Nanobody design against the C-terminal domain of an Eubacteriales transcriptional regulatory protein

The most distinctive feature of this site is an exposed tryptophan, a broad, greasy side chain at the end of a helix. It is followed by a loop that mixes oily residues (two isoleucines and a proline) with threonines, which can form hydrogen bonds. The target is the C-terminal part of a transcriptional regulatory protein from Eubacteriales, and the binder is a nanobody, a single antibody domain that mainly uses three loops, CDR1, CDR2 and CDR3. Structures and binding outcomes alike were calculated here; nothing was measured in the laboratory. Residues are numbered sequentially along each chain as shown, not by an antibody scheme.

Target sequence: MRYYKNLSIDESNRTVKKEGQSIHLTAMEYQLFVTLLDHSGRVCSRNLLLSSAWHITTPIQTRTVDVHIAKLRKKLDLGQNDLKTVTRQGYALSG

Starting nanobody: DVQLQASGGGSVQAGGSLRLSCVASQNIDDFFFMGWYRQVPGSQRERVALIVFDYTEYAGSVEGRFTISRDNAKNSIYLQMNNLKPEDSAVYYCRALDFGSYWGQGTQVTVSS

Backbone model:
């Protein structure tokens, strides 16, 4: 069981709860969130996120990371101070 | 429980074209990726094409001849195969990956010289 602010993460079942209430994440959204959580406080480049969550190991241009970050922010109610956009570098989940 | 249904195989003369289709039982944006694989008897399955949202990737042996695409409204991916060669004869499988790996049933492609 992992925690981030008011979120609890059950890694055995790949489920997330906010203050006891279940939040449905797709497999992609869950893997992206856990990748950010593993690097909490550090900037995750788009290439790191692509390799860790999408299994794409070559640098490519795609909007899939940006789209899924927006989905995470909305579903988990994470503001810019929680899930940060670091211009031209990537994204970071604050510690 | 994810189900994939592949279709579109058949017999064609060298230089011809075929289009494979694969219909998923759920929204295809929920997968890490989808792709097409092929297998000849006595060999391992090889990846032919991969699609992730707006990104595509191909095996070198088919690049320029095959095109993978998707239609989210139909929960489907496709493989347009042009300028087919006898070496392209194989059973073709579609695949979707999330935390599990899901395969469609194979569809036979046979290219006559």
């Amino acid at each position: 069981m992992r925690y981030y602010k008011n979120l609890s993460i059950d890694e055995s079942n790949r489920t997330v709860k906010k203050e006891g209430q279940s939040i449905h994440l797709t497999a992609m959204e869950y893997q992206l969130f856990v990748t950010l959580l593993d690097h909490s406080g550090r900037v995750c480049s788009r290439n790191l996120l692509l390799s860790s969550a999408w299994h794409i190991t070559t640098p490519i241009q795609t909007r899939t990371v940006d789209v899924h970050i927006a989905k995470l922010r909305k579903k988990l109610d994470l503001g810019q101070n929680d899930l940060k956009t670091v211009t031209r570098q990537g994204y970071a989940l604050s510690g | 429980d994810v189900q994939l249904q592949a279709s579109g195989g058949g017999s064609v003369q060298a230089g011809g074209s075929l289009r494979l289709s694969c219909v998923a039982s759920q929204n295809i944006d929920d997968f890490f990726f989808m792709g097409w694989y092929r297998q000849v008897p006595g060999s391992q399955r090889e990846r032919v094409a991969l699609i992730v949202f707006d990104y595509t990737e191909y095996a070198g042996s088919v690049e320029g001849r095959f095109t993978i695409s998707r239609d989210n409204a139909k929960n489907s991916i496709y493989l347009q195969m042009n300028n087919l060669k006898p070496e392209d004869s194989a059973v073709y499988y579609c695949r979707a990956l999330d935390f599990g790996s899901y395969w469609g049933q194979g569809t036979q492609v046979t290219v006559s010289s």

The tryptophan is Trp54 of the target, and the loop after it runs from His55 to Thr62. Each variant below was compared with the baseline, meaning the best design up to that point, which at first was the starting nanobody.

When methionine in place of Phe32 was introduced into the baseline, predicted binding to the target held about steady, so Phe32 was kept. This CDR1 residue had rested against Ala27, Met28, Gln31 and His55 of the target. Met32 kept Met28 and His55 and reached Trp54, but lost the other two. Methionine is also large and hydrophobic, which may be why the exchange cost so little.

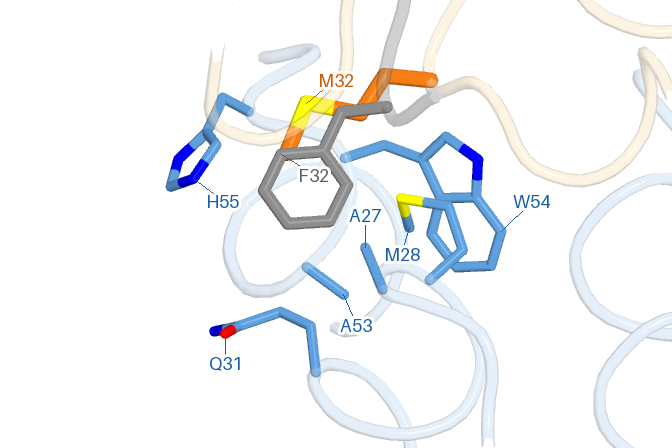
Close-up of methionine in place of Phe32, with the old side chain in gray, the new one in orange and the target's residues, including Met28, Trp54 and His55, in blue. Here and below, any dashes link polar atoms that lie close in one sampled model; a bond that most other predictions lack is treated as absent in the text.

Relative to the baseline, a triple edit, tyrosine in place of Phe32, leucine in place of Phe53 and glutamate in place of Tyr55, made the modelled interaction weaker, and it was dropped. In CDR2, Phe53 had sat against Thr64 and Val67 of the target, and Tyr55 against Ile56 and Ile60. The model gave no trustworthy placement for any of the three new side chains. A negative charge facing two isoleucines looks unfavorable, but the edits came together and the loss cannot be assigned to one of them.

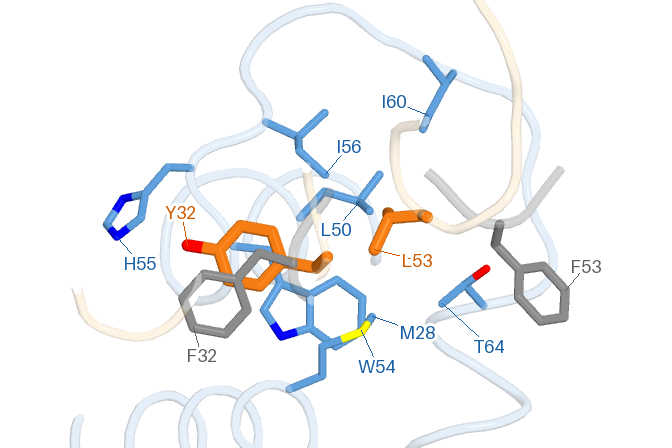
Close-up of tyrosine in place of Phe32 and leucine in place of Phe53, near target residues Met28, Trp54, His55 and Thr64.

In silico, arginine in place of Tyr55 was expected to lower affinity for the target, and the baseline did not change. The tyrosine had covered Ile56 and Ile60, whereas Arg55 had no dependable position in the model. A likely reason is that a long, charged side chain is poorly suited to a place beside two hydrophobic isoleucines.

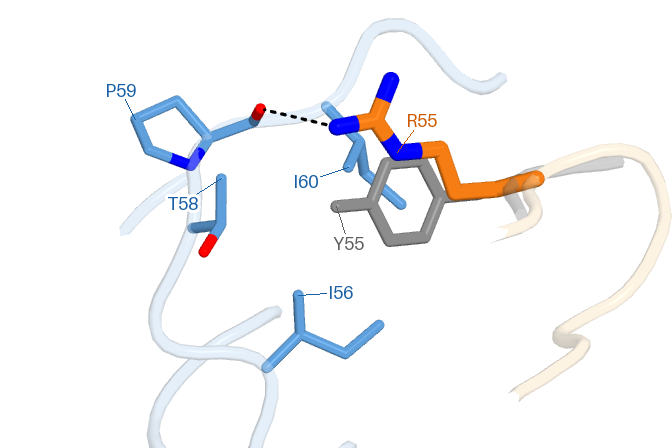
Close-up of arginine in place of Tyr55, with target residues Ile56, Thr58, Pro59 and Ile60.

In the event of leucine in place of Asp30, affinity for the target would probably decrease, according to the prediction, so the aspartate stayed. Asp30, in CDR1, had touched Thr26 of the target. Leu30 could not be placed with confidence. Leucine has neither charge nor polarity to offer a threonine, which may account for the loss.

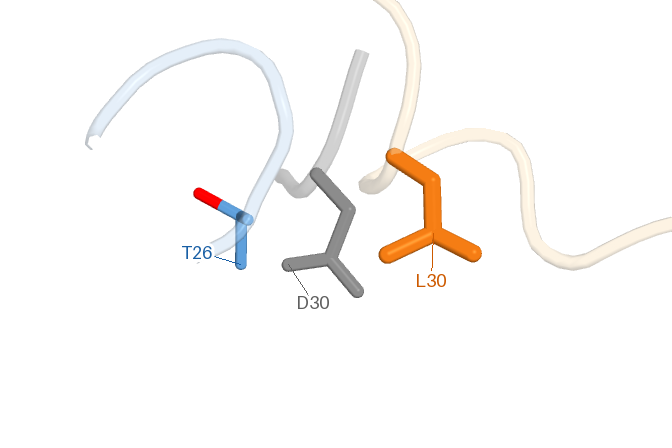
Close-up of leucine in place of Asp30, beside Thr26 of the target.

Under valine in place of Asp29, predicted affinity for the target went down, and the edit was not kept. Asp29, also in CDR1, had made only marginal contact with His68 of the target, and Val29 had no reliable pose. So slight a contact does not explain the result by itself; the loss of a negative charge is one possible cause.

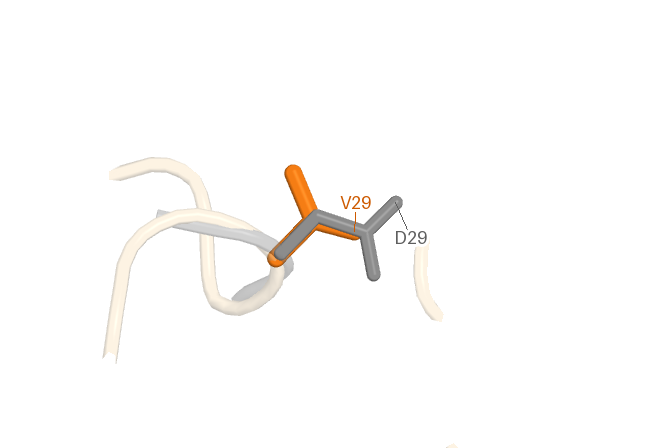
Close-up of valine in place of Asp29, with no target residue close enough to be drawn.

Predicted affinity after serine in place of Phe99 stood below that of the baseline, which was left as it was. Phe99, in CDR3, had lain against Arg14, Ala27 and Tyr30 of the target. Serine is small and polar, so it probably could not replace the broad surface of the phenylalanine, and its own position was uncertain.

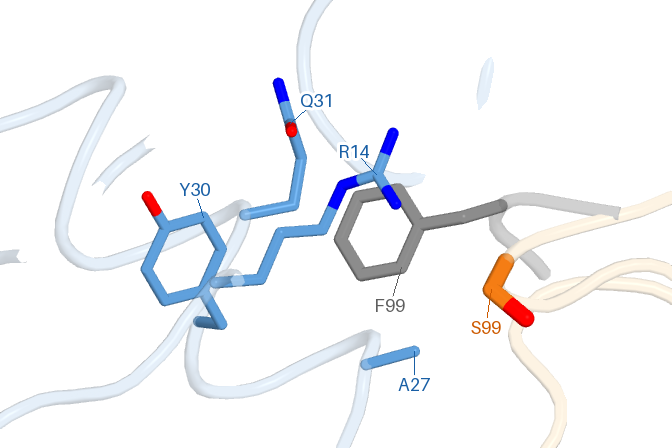
Close-up of serine in place of Phe99, laid onto the earlier design's pose, with target residues Arg14, Ala27, Tyr30 and Gln31.

When aspartate in place of Phe99 was introduced into the same baseline, predicted binding declined, and Phe99 was retained. The contacts at stake were again those with Arg14, Ala27 and Tyr30. Aspartate might have been expected to pair with the positive charge of Arg14, yet the model showed no dependable contact. The inference is that charge did not make up for the missing aromatic ring.

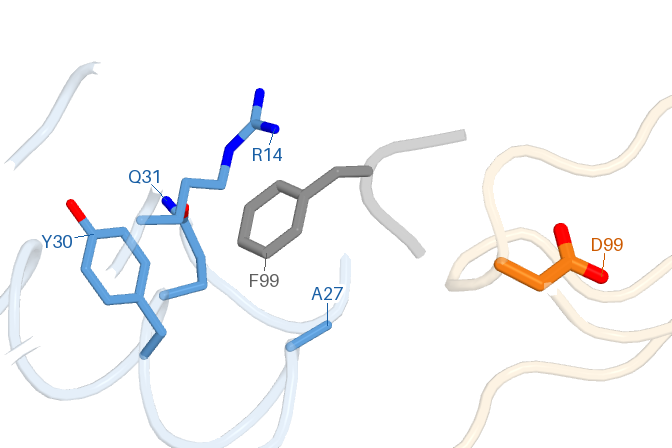
Close-up of aspartate in place of Phe99, laid onto the earlier design's pose, with target residues Arg14, Ala27, Tyr30 and Gln31.

Relative to the baseline, leucine in place of Phe32 made the predicted interaction with the target weaker, and the phenylalanine remained. Leucine is hydrophobic, as phenylalanine and methionine are, but it is shorter than methionine and lacks the ring of phenylalanine. It may therefore have filled the space by Ala27, Met28, Gln31 and His55 less well. Its modelled position was not secure.

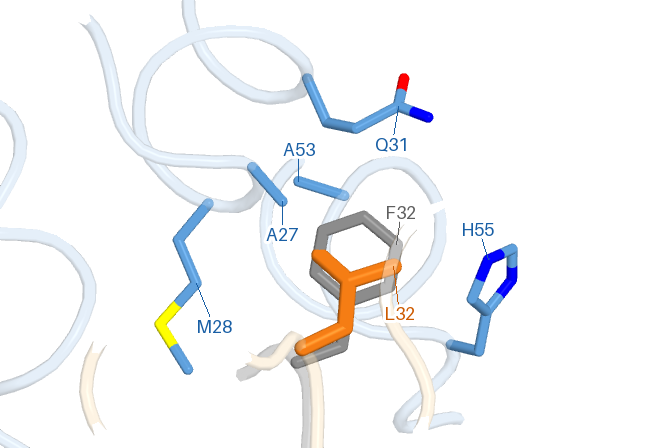
Close-up of leucine in place of Phe32, with target residues Ala27, Met28, Gln31, Ala53 and His55.

In silico, a combination of tyrosine in place of Asp30, leucine in place of Phe32 and arginine in place of Tyr55 was expected to lower affinity for the target, and none of it was carried forward. None of the three new residues settled convincingly. The leucine and the arginine had each been unfavorable alone, so this variant says little about Tyr30.

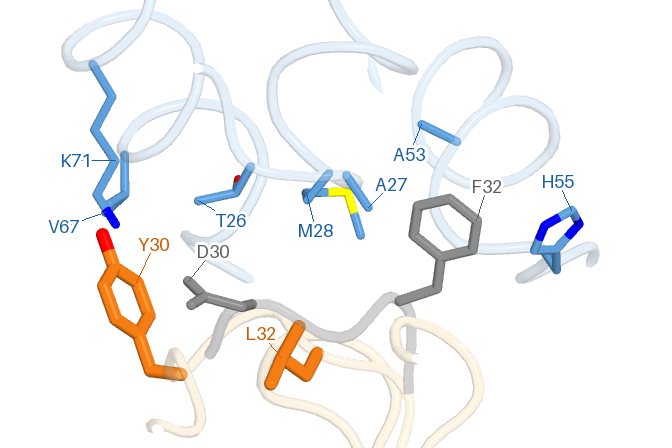
Close-up of leucine in place of Phe32 and tyrosine in place of Asp30, laid onto the earlier design's pose, with target residues Thr26, Ala27, Met28 and His55.

In the event of serine in place of Tyr55, affinity for the target would probably increase, and by a large margin, according to the prediction. This variant became the new baseline. The tyrosine had leaned on Ile56 and Ile60. Ser55 kept Ile60, gave up Ile56 and gained both contact and a hydrogen bond with Thr62. Around it, Phe32 now reached Trp54, Phe33 met Ile56 and Val52 met Ile60, while Asp30 lost Thr26, Val52 lost Trp54 and Asp54 lost its packing against Thr62. A plausible reading is that a small hydroxyl suits Thr62 and leaves room for neighboring side chains to come closer.

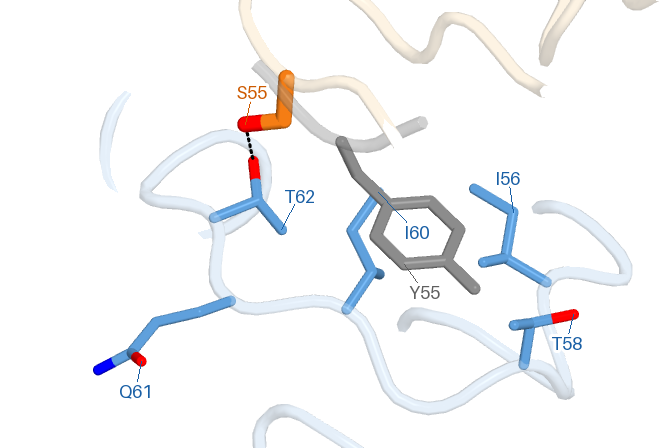
Close-up of serine in place of Tyr55, with target residues Ile56, Thr58, Ile60, Gln61 and Thr62.

Under tryptophan in place of Phe32, tyrosine in place of Glu57 and aspartate in place of Phe99, made together, predicted affinity for the target went down sharply. The baseline with Ser55 stood. In it, Phe32 touched Ala27, Met28, Gln31, Trp54 and His55, Glu57 in CDR2 touched Thr58 and Ile60, and Phe99 touched Arg14, Ala27 and Gln31. No replacement had a trustworthy pose. Asp99 had been unfavorable alone in the earlier baseline and may have contributed, but the shares of Trp32 and Tyr57 are unknown.

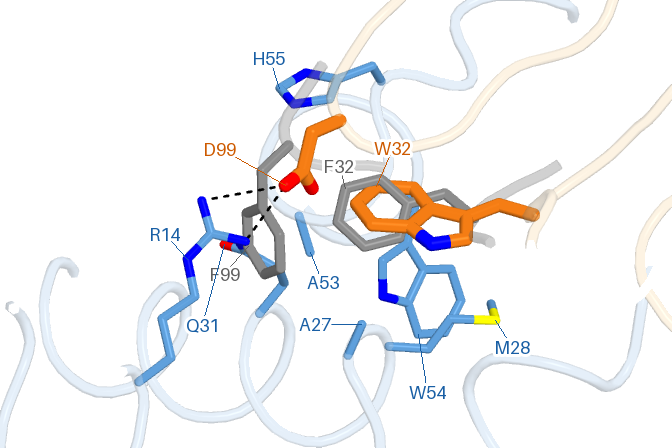
Close-up of tryptophan in place of Phe32 and aspartate in place of Phe99, with target residues Arg14, Ala27, Met28, Trp54 and His55.

Predicted affinity after proline in place of Phe33 stood far below that of the baseline, so Phe33 was kept. This CDR1 residue had been in contact with Ile56 of the target. Proline is smaller and not aromatic, and probably could not cover the isoleucine as well; the model found no firm position for it.

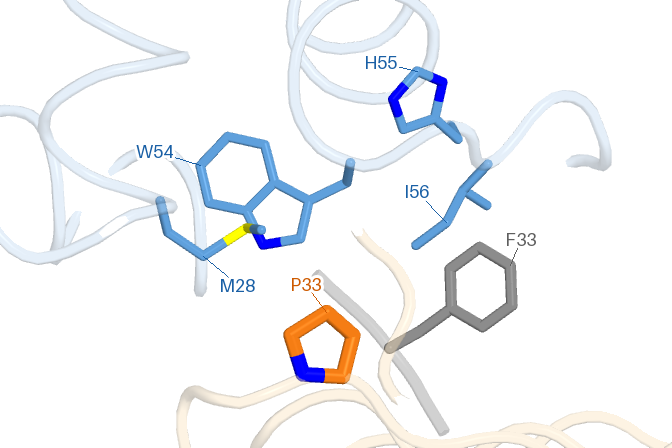
Close-up of proline in place of Phe33, with target residues Met28, Trp54, His55 and Ile56.

When threonine in place of Ser55, lysine in place of Glu57 and serine in place of Asp98 were introduced together into the baseline, predicted binding improved, and the triple variant became the new baseline. Thr55 kept the hydrogen bond and contact with Thr62 but let go of Ile60. Lys57 stayed against Thr58 and Ile60 and added a hydrogen bond to the backbone of Pro59. In CDR3, Asp98 had only grazed His55, and Ser98 had no lasting contact. The new bond from Lys57 may have helped, but no variant separated the three edits.

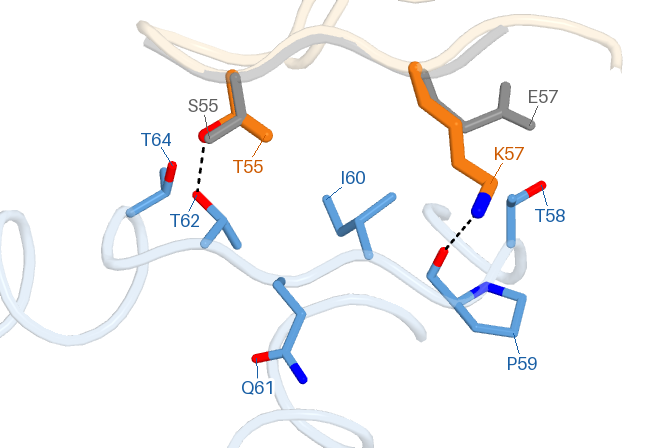
Close-up of threonine in place of Ser55 and lysine in place of Glu57, with target residues Thr58, Pro59, Ile60 and Thr62.

Relative to this baseline, phenylalanine in place of Asp30, methionine in place of Phe31 and serine in place of Phe32 together made the predicted interaction much weaker, and all three were discarded. Asp30 and Phe31 had only brushed Ala27 and Met28 respectively, while Phe32 had broad contact with Ala27, Met28, Gln31, Trp54 and His55. A small, polar serine there is a likely contributor, though the variant does not isolate it.

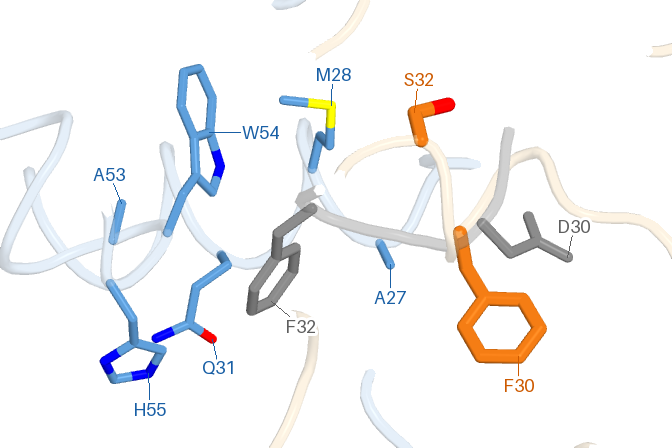
Close-up of serine in place of Phe32 and phenylalanine in place of Asp30, laid onto the earlier design's pose, with target residues Ala27, Met28, Gln31, Trp54 and His55.

In silico, glutamine in place of Asp29 was expected to lower affinity for the target, and the aspartate stayed. Asp29 had come only marginally near Thr26, and Gln29 held no stable contact. The contacts again explain little. Glutamine is polar but uncharged, so the result is at least consistent with a role for the negative charge.

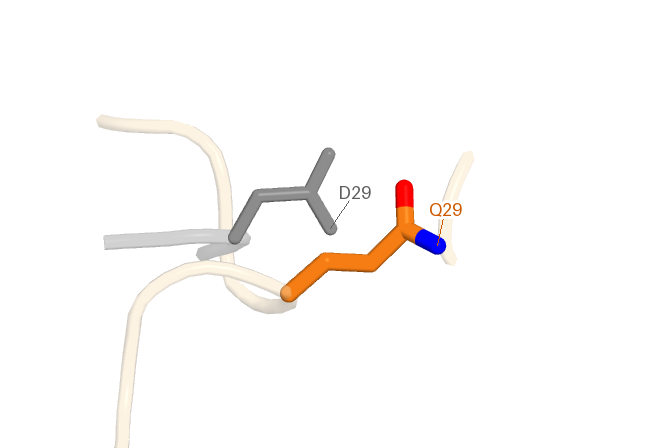
Close-up of glutamine in place of Asp29, with no target residue close enough to be drawn.

In the event of arginine in place of Phe33, threonine in place of Val52 and asparagine in place of Thr55, affinity for the target would probably decrease by a large margin, according to the prediction, and the baseline was unchanged. Phe33 and Val52 had both rested on Ile56, and Thr55 had bonded to Thr62. None of the newcomers was placed reliably. Two hydrophobic side chains next to an isoleucine had become polar or charged, which may explain much of the loss, but the edits cannot be separated.

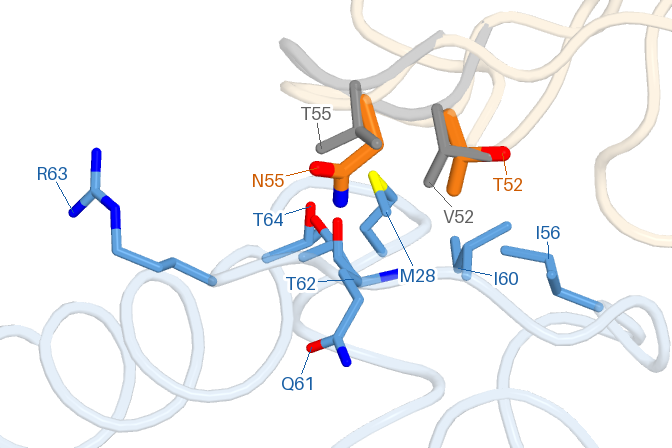
Close-up of asparagine in place of Thr55 and threonine in place of Val52, laid onto the earlier design's pose, with target residues Ile56, Ile60, Thr62 and Thr64.

Under asparagine in place of Phe33, predicted affinity for the target went down by a large margin, and Phe33 was retained. Asn33 did form hydrogen bonds to the backbone of Trp54 and His55, but the whole pose shifted. Phe53 gained Met28 and lost Val67, Arg95 bonded to His55, and Leu97 met Trp54, while Phe32 lost His55 and Arg47 lost its hydrogen bond to Thr58. The new polar contacts apparently did not repay the loss of the aromatic side chain on Ile56.

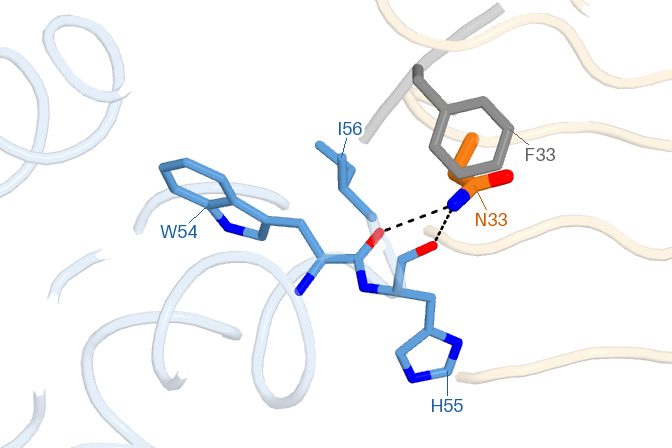
Close-up of asparagine in place of Phe33, with target residues Trp54, His55 and Ile56.

The best design overall was therefore the baseline with Thr55, Lys57 and Ser98. It was predicted to bind far better than the starting nanobody, and its modelled interface carries moderate confidence.

Final nanobody: DVQLQASGGGSVQAGGSLRLSCVASQNIDDFFFMGWYRQVPGSQRERVALIVFDTTKYAGSVEGRFTISRDNAKNSIYLQMNNLKPEDSAVYYCRALSFGSYWGQGTQVTVSS

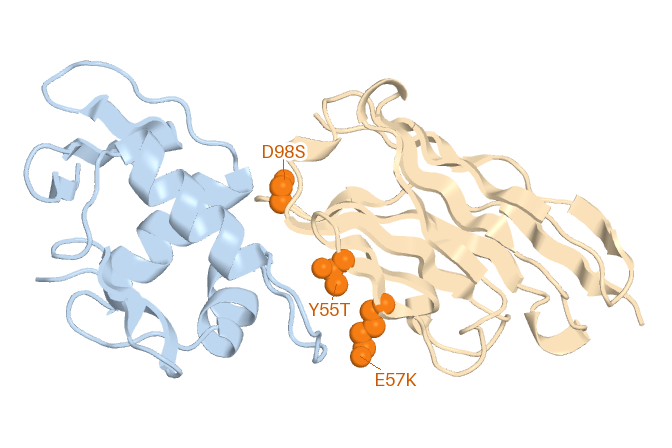
The whole final complex, with the target in pale blue, the binder in pale orange and the side chains that differ from the start as orange spheres.

For this target, the predictions favor a hydrophobic core ringed by a few well-placed polar contacts. Binder position 32 faces Ala27, Met28, Gln31, Trp54 and His55 and calls for a large hydrophobic side chain: phenylalanine served, methionine was about equal in the starting design, and leucine was worse. Position 33 needs an aromatic residue against Ile56, since proline and asparagine were each far worse alone. Position 99 also favors phenylalanine, by Arg14 and Ala27, over serine or aspartate. At position 55, a small side chain with a hydroxyl, able to bond with Thr62, is preferred; arginine is best avoided, and glutamate and asparagine are doubtful because they were tried only alongside other edits. Asp29 seems worth keeping although its contacts do not show why, and leucine is disfavored at position 30. Lysine at position 57 is promising for its bond to the backbone of Pro59, but its benefit, like that of Ser98, was never separated from the edits made with it. Val52 and Phe53 sit well against Ile56 and against Thr64, Val67 and His68, yet they were changed only in combinations, so their individual importance remains open.